The target was a PSMD12/CSN4-like N-terminal domain-containing protein from Rhabditida.

Target sequence: MAGRSGRMGDQKDVLIEPIKAGPRTDQELMAHMAAQVGDGRLFKMDVDYTSQVDEAIPKANAIAAKGDVAAALDSLTNLEKLTRLGSDMKSNTRIVQHMVKLCFDGKKWDLLNDTILTLSKKRLIIKVAIAKMVRDACEMVEKMPNEETKMKLVDTLRTVTAGKASIH

Starting nanobody, numbered sequentially along the chain: QVQLVESGGGLVQPGGSLRLSCAASGFEFRLYVMSWVRQAPGEGFEWVSSINPNGRTRDGDSAKGRFTTSRDDAKNTLYLQMSNLQPEDTGVYYCATITYDEYDYPSLSWGQGTQVTVSS

Computed backbone of the complex, before any changes:
Amino acid sequence: MAGRSGRMGDQKDVLIEPIKAGPRTDQELMAHMAAQVGDGRLFKMDVDYTSQVDEAIPKANAIAAKGDVAAALDSLTNLEKLTRLGSDMKSNTRIVQHMVKLCFDGKKWDLLNDTILTLSKKRLIIKVAIAKMVRDACEMVEKMPNEETKMKLVDTLRTVTAGKASIH
Amino acid sequence: QVQLVESGGGLVQPGGSLRLSCAASGFEFRLYVMSWVRQAPGEGFEWVSSINPNGRTRDGDSAKGRFTTSRDDAKNTLYLQMSNLQPEDTGVYYCATITYDEYDYPSLSWGQGTQVTVSS
């Protein structure tokens, strides 16, 4: 069944050809459902995380206000992932920008740089979110408390913007 | 560890109704798209419906007008209300979701299923 025949070619309409009966195993069930997922039928849903992000941001702010910026970022990590992997560009941009803002407002400079680098290296990044993150961080450069923190942020931003300039 | 446990299946006469449940654990249920899939004896799998975190549903052709999918995020439970059941609705019903590993690759999770039999 899966991966055995090339008869399905480029024909979209043949995706609904009946599947013949046979023994069922966990591997066969996974293969059938994975094909449906790859076809998008199980998850052909417009995901809109707007209300979940609206709820999560104040909770993260409350955690950060108690001094634990790292825990505030952790509270947003699952939504960042799901908005990114579900292609909810508006929600992912909101979360990415807020994670960077939390680090800056909390004066957690090492965490700021780590966060920018980590978000830029995620699988299936949303380019507009990363671009806005970089623009926000560029504005922060002139607000750094000393030359060392300023230079570290500049180096981080150079790394992020050079990441697509692969050698060959 | 992701776990999905379906229940509520059984034997019902044509025209009857059943309500299926799926108890979920091991992931933040309220943030995930959840789906119902079924398999008739000797047949392939058929998508029945999906529901997003905001409660919006999409139904497959067999479900439209007869089945209602819902979720209760406080109880981590997915539901399928089936009405006007017919013999062709007979099969094993699974709840399913996509979760992601530490590298953000998708993994399909489903339960062991619950048998629905529509017969005189």
């Amino acid at each position: 069944m899966a991966g055995r025949s090339g008869r399905m070619g480029d024909q979209k309409d043949v995706l609904i050809e009946p599947i013949k009966a046979g023994p069922r195993t966990d591997q066969e069930l996974m293969a059938h459902m994975a094909a449906q997922v790859g076809d998008g039928r199980l998850f052909k849903m417009d995901v809109d995380y707007t209300s979940q992000v609206d709820e999560a941001i104040p909770k993260a702010n409350a955690i950060a206000a108690k001094g634990d910026v790292a825990a505030a970022l952790d509270s947003l990590t699952n939504l960042e992932k799901l908005t990114r992997l579900g292609s909810d560009m508006k929600s992912n941009t909101r979360i990415v920008q807020h994670m960077v803002k939390l680090c800056f407002d909390g004066k957690k400079w090492d965490l700021l740089n780590d966060t920018i680098l980590t978000l830029s290296k995620k699988r299936l990044i949303i380019k507009v979110a990363i671009a806005k993150m970089v623009r926000d961080a560029c504005e922060m450069v002139e607000k750094m408390p000393n030359e060392e923190t300023k230079m570290k942020l500049v180096d981080t931003l150079r790394t992020v913007t050079a990441g697509k300039a692969s050698i060959h | 560890q992701v776990q999905l446990v379906e229940s509520g299946g059984g034997l019902v006469q044509p025209g009857g109704s059943l309500r299926l449940s799926c108890a979920a654990s091991g992931f933040e249920f309220r943030l995930y798209v959840m789906s119902w899939v079924r398999q008739a004896p000797g047949e392939g799998f058929e998508w029945v419906s999906s529901i997003n975190p905001n409660g919006r549903t999409r139904d497959g052709d067999s479900a439209k007008g007869r089945f209602t999918t819902s979720r209760d995020d406080a109880k981590n439970t997915l539901y399928l209300q089936m009405s006007n059941l017919q013999p062709e609705d007979t099969g094993v019903y699974y709840c399913a979701t996509i979760t992601y590993d530490e590298y953000d690759y998708p993994s399909l999770s489903w339960g062991q299923g619950t048998q629905v039999t529509v017969s005189s």

All structures and binding outcomes described here were computed, not measured.

The first variant changed Ile98 to Glu, Thr99 to Ile and Tyr105 to Glu in the binder's CDR3. Ile98 had rested against the target's Val37 and Phe43, and Tyr105 against its Arg123, while Thr99 had no lasting partner. Through these edits, predicted affinity rose, and the variant became the incumbent. Glu98 kept only Phe43, Ile99 remained unengaged and Glu105 grazed Arg123. The binder resettled, bringing its Ala96 and Leu108 onto Phe43 and its Tyr100 backbone into a hydrogen bond with target Lys81, so the benefit may have been indirect.

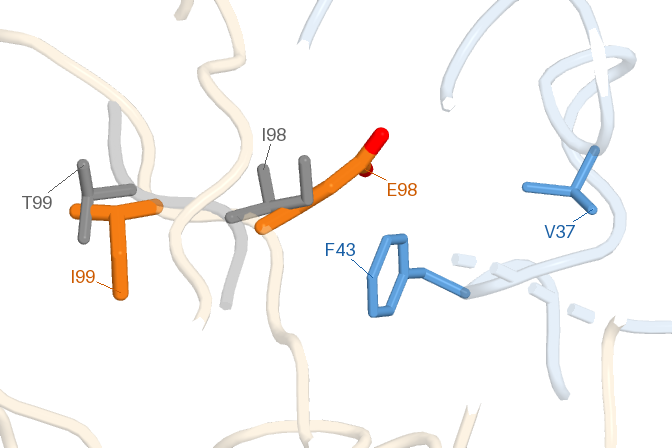
Ile98 to Glu and Thr99 to Ile near target Val37 and Phe43, with old side chains gray, new ones orange and target residues blue. These views use one predicted model apiece and draw its polar contacts as dashes; the description keeps to bonds found in a majority of the models.

In CDR2, Asn52 to Asp was paired with Arg58 to Glu. Both old residues lay against the target's Met45, and Asn52 also hydrogen-bonded to the backbone of its Asp46. These edits yielded a tighter predicted binder, which was carried forward as the incumbent. Both acids stayed on Met45 and the Asp46 bond disappeared, while binder Asn54 traded packing against target Asp48 for a hydrogen bond to target Gln52. That rearrangement may have helped, though neither edit could be credited alone.

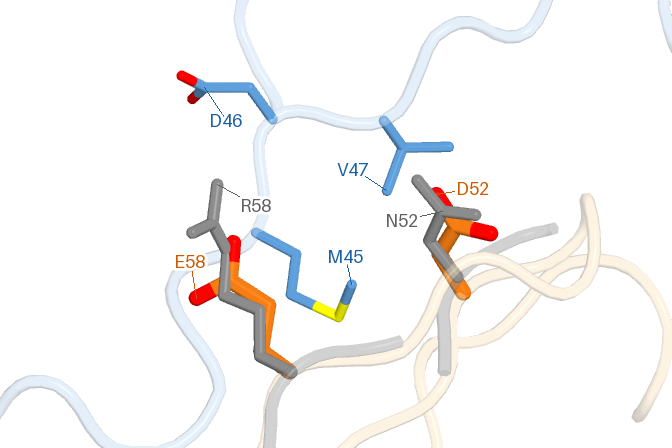
Asn52 to Asp and Arg58 to Glu beside target Met45, Asp46 and Val47.

The next variant combined Pro53 to Met, Arg56 to Met and Leu108 to Arg. On the target, Pro53 had contacted Val47 and Tyr49, Arg56 had brushed Met45 and Asp46, and Leu108 had covered Met30 and Phe43. Given these edits, binding was expected to diminish. Met53 additionally reached target Gln52, and Met56 stayed peripheral. Arg108 left Phe43 for the target's Leu42 and Gly40 backbone, and binder Tyr32 lost its hydrogen bond to target Asn78. A charge on a hydrophobic patch, or the loss of proline's rigidity, could have been responsible.

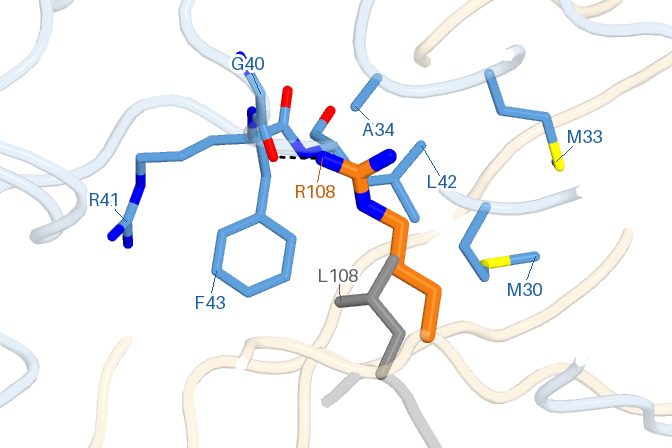
Leu108 to Arg among target Met30, Gly40, Leu42 and Phe43.

Ile51 to Asn, Pro53 to Ala and Tyr100 to Asp followed. Ile51 had only skimmed target Met45, whereas Pro53 sat on the target's Val47 and Tyr49, and Tyr100 on its helical Leu82 and Leu85. With the binder so modified, computed affinity fell sharply. Asn51 remained marginal, Ala53 scarcely reached its neighbours, and Asp100 retained only Leu85. The backbone bonds from binder positions 100 and 101 to target Lys81 vanished. The smaller side chains probably left nonpolar surface uncovered.

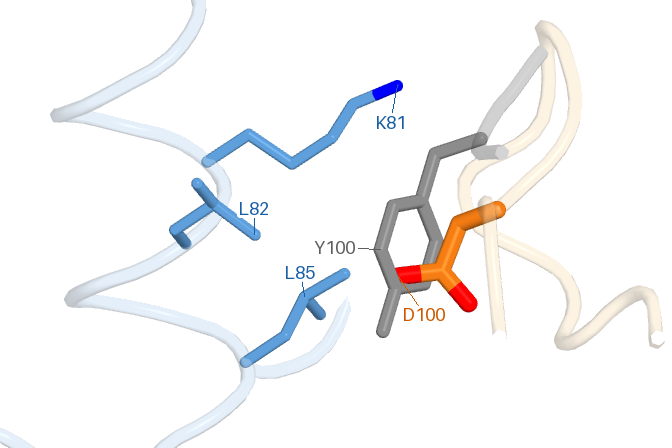
Tyr100 to Asp beside target Lys81, Leu82 and Leu85.

Another variant carried Leu31 to Trp, Asn54 to Val and Ala96 to Pro. Leu31, in CDR1, had nestled among the target's Gln52, Leu79 and Leu82, its backbone bonded to target Tyr49. Asn54 had hydrogen-bonded to the target's Gln52 and Asp48 backbone, and Ala96 had touched its Phe43. These edits yielded a far looser predicted binder. It could not be placed reliably on the target, so no contacts explained the result. Crowding by tryptophan, lost hydrogen bonds and backbone strain from proline were all plausible.

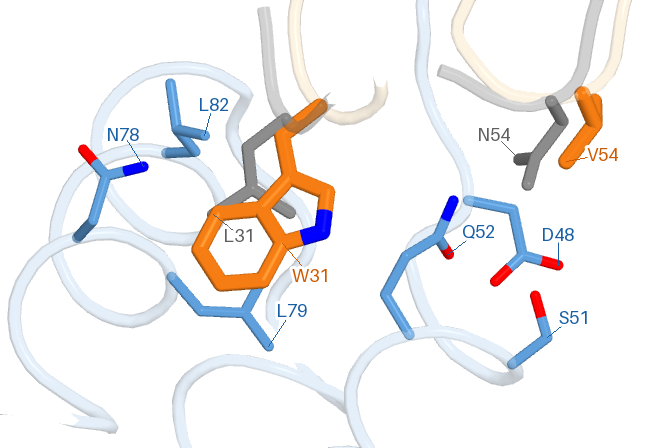
Leu31 to Trp and Asn54 to Val, with target Asp48, Gln52, Leu79 and Leu82.

Asn54 to Arg was then joined by Tyr103 to Gly. Asn54 had linked the target's Asp48 and Gln52, and the Tyr103 backbone had bonded to its Arg123. Given this pair, expected binding was greatly diminished. Arg54 formed a salt bridge with Asp48 in place of the asparagine's hydrogen bonds, Gly103 hardly met Arg123, and binder Tyr32 lost its bond to target Asn78. The ion pair may have been a poor substitute for short, directional bonds, and glycine may have loosened CDR3.

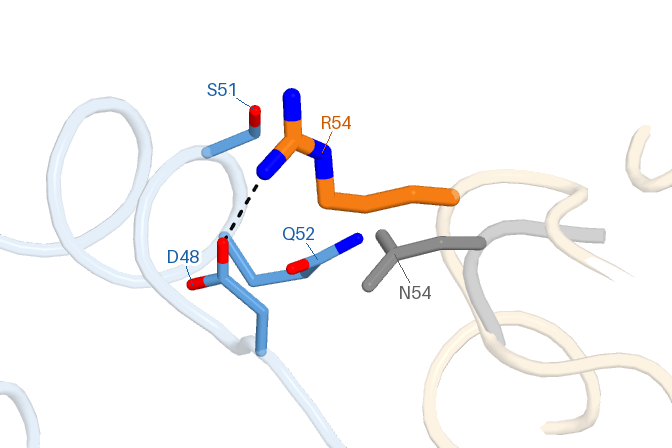
Asn54 to Arg near target Asp48, Ser51 and Gln52.

Asp52 to Thr and Asn54 to Leu altered, respectively, a contact with the target's Met45 and the residue bonded to its Asp48 and Gln52. Through these edits, modelled affinity dropped steeply. Thr52 still met Met45, and Leu54 leaned on Asp48 without hydrogen bonding. Leucine approximates asparagine's shape but lacks its amide, making the missing polar bonds the likeliest cause, although the threonine could have contributed.

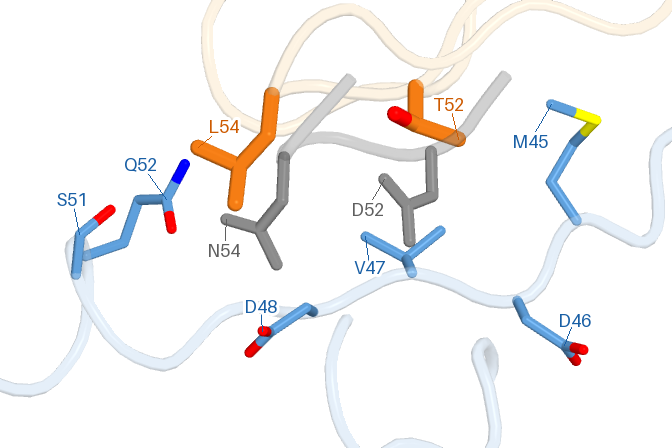
Asn54 to Leu and Asp52 to Thr beside target Met45, Asp48 and Gln52.

Leu31 to Tyr, Tyr100 to Arg and Asp101 to Gly were made together. Leu31 had occupied the site formed by target Gln52, Leu79 and Leu82. Tyr100 had covered the target's Leu82 and Leu85 and, like Asp101, bonded to its Lys81 through the backbone. Applied to the incumbent, the edits gave a looser predicted binder. Tyr31 preserved the leucine's contacts and the backbone bonds survived, but Arg100 lay along Lys81 and Leu85, away from Leu82. Lost aromatic packing and added positive charge beside a lysine were possible costs.

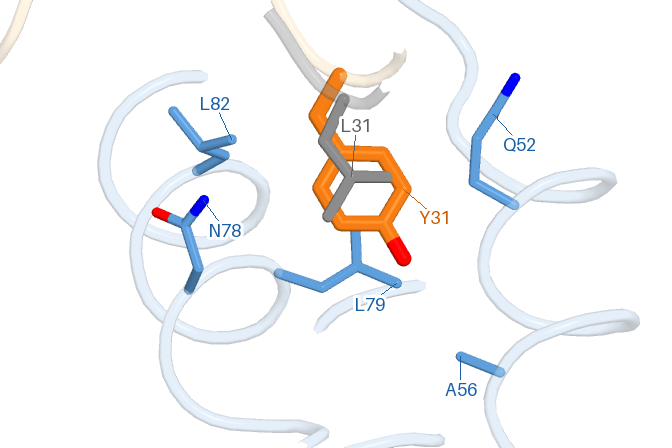
Leu31 to Tyr among target Gln52, Asn78, Leu79 and Leu82.

Leu31 to Ser, at the same site, came with Ala96 to Gln, where the alanine had adjoined target Phe43. Given these edits, much weaker binding was expected. Ser31 gave up both the packing and the backbone bond to target Tyr49, and Gln96 merely grazed target Met33. Binder Leu108 also left Phe43, although binder Trp47 moved onto it. Serine was probably too small and polar for its site, and glutamine may have been too long for its own.

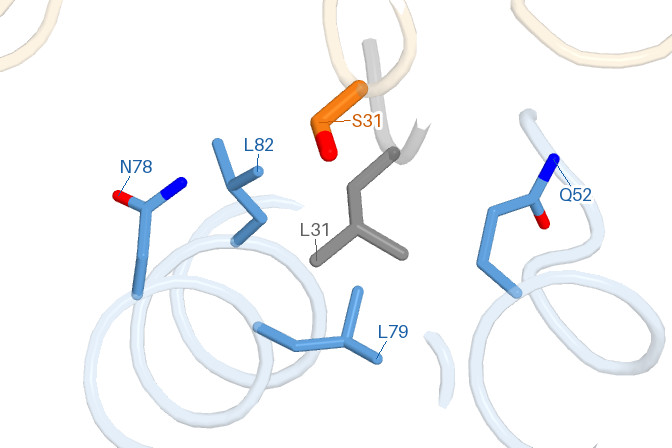
Leu31 to Ser with target Gln52, Asn78, Leu79 and Leu82.

Val33 to Ile accompanied two reversions, Asp52 to Asn and Glu98 to Ile. Val33 and Asp52 had both touched the target's Met45, and Glu98 its Phe43. With these edits, predicted affinity fell. On the target, Ile33 added Val47, Ile98 added Met30 and Asn52 recovered the Asp46 backbone bond. However, binder Ser50 left Met45, and binder Asn54 lost its bond to target Gln52. That bond had appeared alongside Asp52, suggesting that position 52 helped to orient Asn54.

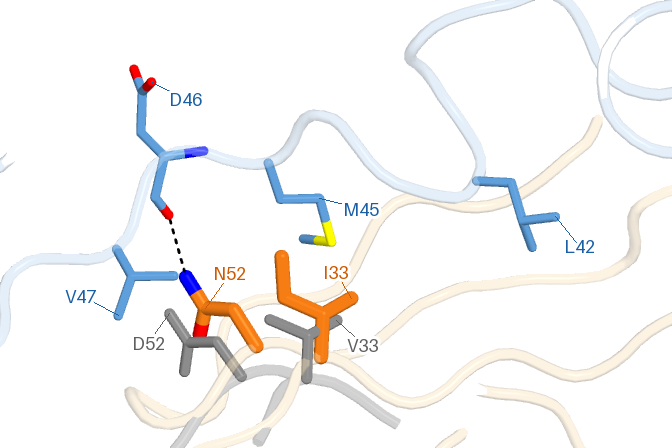
Val33 to Ile and Asp52 to Asn near target Met45, Asp46 and Val47.

A further variant introduced Ser35 to Tyr, Glu98 to Lys and Glu105 to Gln. In the incumbent, Ser35 and Glu98 bordered target Phe43, and Glu105 had settled into a salt bridge with target Arg123. The edits yielded a binder computed to be about equivalent to the incumbent, which was retained. Tyr35 maintained the Phe43 contact, while Lys98 and Gln105 drew back from their partners. Neither glutamate appeared essential, unless the tyrosine offset their loss.

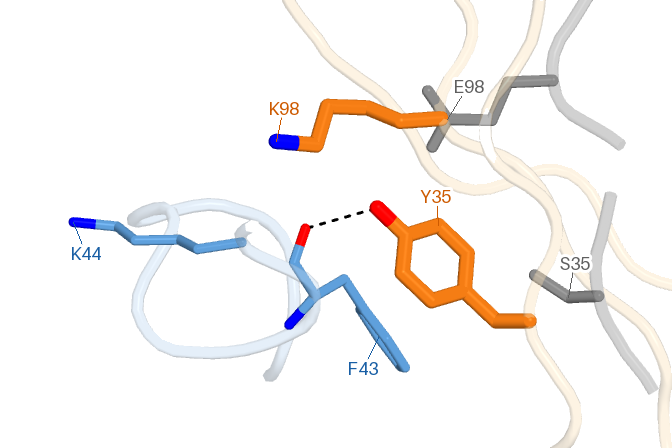
Ser35 to Tyr and Glu98 to Lys beside target Phe43 and Lys44.

Val33 to Ile, against target Met45, was next paired with Glu105 to Lys, at the salt bridge to target Arg123. Given these edits, expected binding was essentially unaltered, and the incumbent stayed. Ile33 extended to the target's Phe43 and Val47, while Lys105 made only glancing contact with Arg123. The salt bridge again seemed dispensable, though extra packing could have masked a penalty.

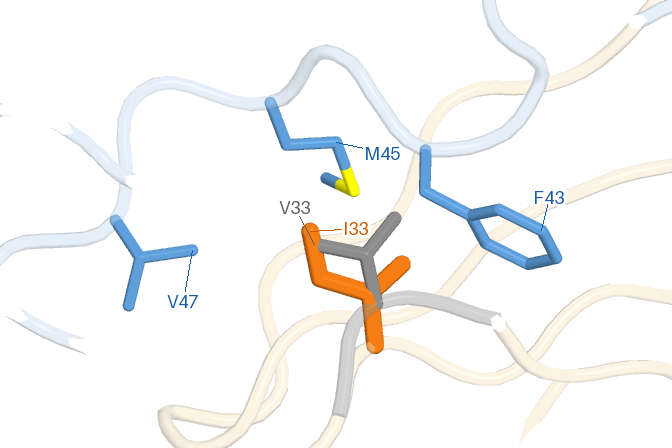
Val33 to Ile with target Phe43, Met45 and Val47.

Leu31 to Tyr returned alongside Leu108 to Ile. The former leucine had contacted target Gln52, Leu79 and Leu82, and the latter target Met30 and Phe43. Through these edits, modelled affinity held roughly steady, leaving the incumbent in place. Tyr31 reproduced the old contacts, and Ile108 kept Phe43 without Met30. Position 31 apparently tolerated tyrosine, which pointed to Arg100 or Gly101 as the liability in the earlier Tyr31 variant.

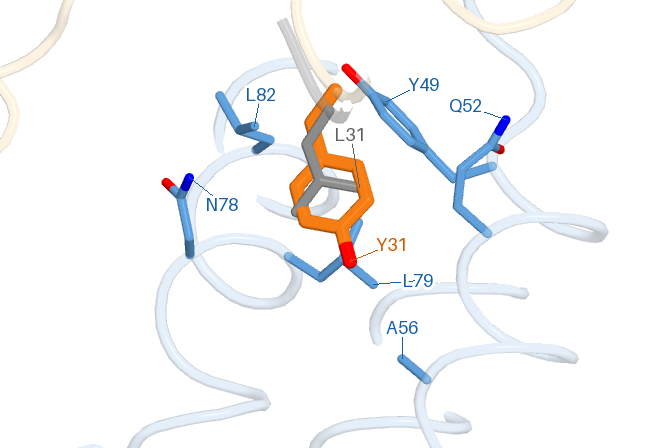
Leu31 to Tyr near target Tyr49, Gln52, Leu79 and Leu82.

Tyr32 to Ala and Ile51 to Tyr were also tried with Leu108 to Ile. On the target, Tyr32 had bonded to Asn78 and lain against Leu82, Ile51 had skimmed Met45, and Leu108 had spanned Met30 and Phe43. The combination yielded a looser predicted binder. Ala32 had no stable contact, and Tyr51 and Ile108 touched only lightly. Binder Leu31 and Pro53 both lost their hold on target Tyr49, so the Tyr32 ring may have helped to seat the neighbouring loops.

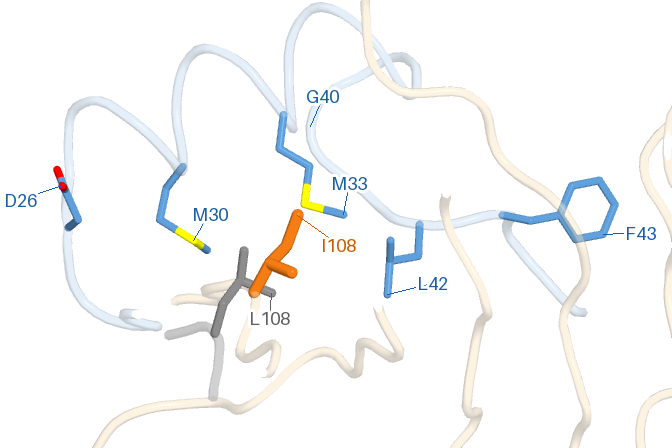
Leu108 to Ile among target Met30, Met33, Leu42 and Phe43.

Glu28 to Asp, Tyr32 to Phe and Tyr100 to His made up another variant. Glu28 and Tyr32 had each hydrogen-bonded to target Asn78, and both tyrosines had touched target Leu82. Given these edits, binding was expected to weaken. Asp28 scarcely reached Asn78, Phe32 kept Leu82 but lacked the bonding hydroxyl, and His100 contacted the target's Lys81 and Leu85 without Leu82. Even conservative edits seemed to sacrifice the reach that this helix required.

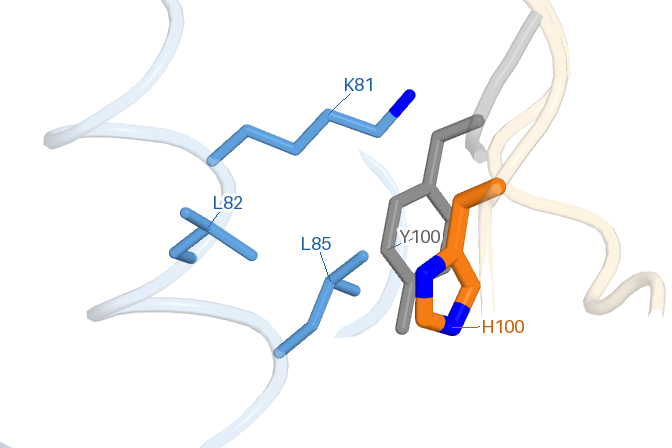
Tyr100 to His beside target Lys81, Leu82 and Leu85.

The best design overall was the second variant, carrying Asn52 to Asp, Arg58 to Glu, Ile98 to Glu, Thr99 to Ile and Tyr105 to Glu. It was predicted to bind far better than the starting nanobody, with a confidently modelled interface.

Final sequence: QVQLVESGGGLVQPGGSLRLSCAASGFEFRLYVMSWVRQAPGEGFEWVSSIDPNGRTEDGDSAKGRFTTSRDDAKNTLYLQMSNLQPEDTGVYYCATEIYDEYDEPSLSWGQGTQVTVSS

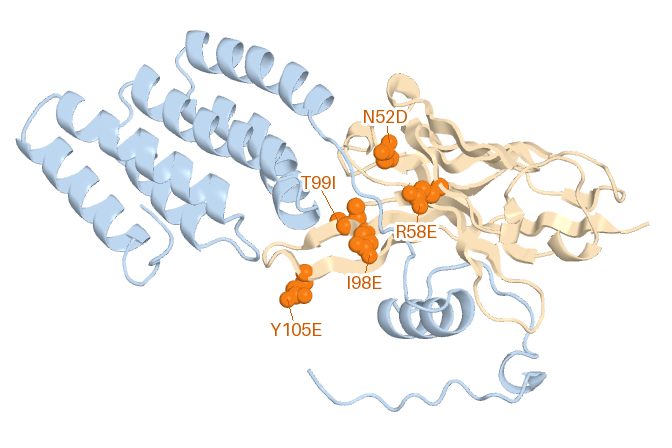
The whole final complex, with the target pale blue, the binder pale orange and side chains that differ from the start as orange spheres.

The predictions favored a binder that engaged both the target's helix from Asn78 to Leu85 and its loop from Phe43 to Tyr49. Against the helix, they favored leucine or tyrosine at binder position 31, Glu28 and Tyr32 for hydrogen bonds to Asn78, and Tyr100 across the target's leucines. Binder Asp104, never edited, paired with target Lys81 and Arg84. Along the loop, they favored the binder's Asn54 amide, Pro53, acids at 52 and 58, a small residue at 96, and an aliphatic side chain at 108 near Phe43. Binder positions 33, 35, 98 and 105 appeared more permissive.

Because every variant combined edits, these assignments remained inferences. With that caution, the predictions argued against replacing the binder's Asn54 or Tyr100, shrinking its residues 31 or 32, or placing arginine at 108. Added contacts elsewhere, even a new salt bridge, were no assurance of stronger predicted binding.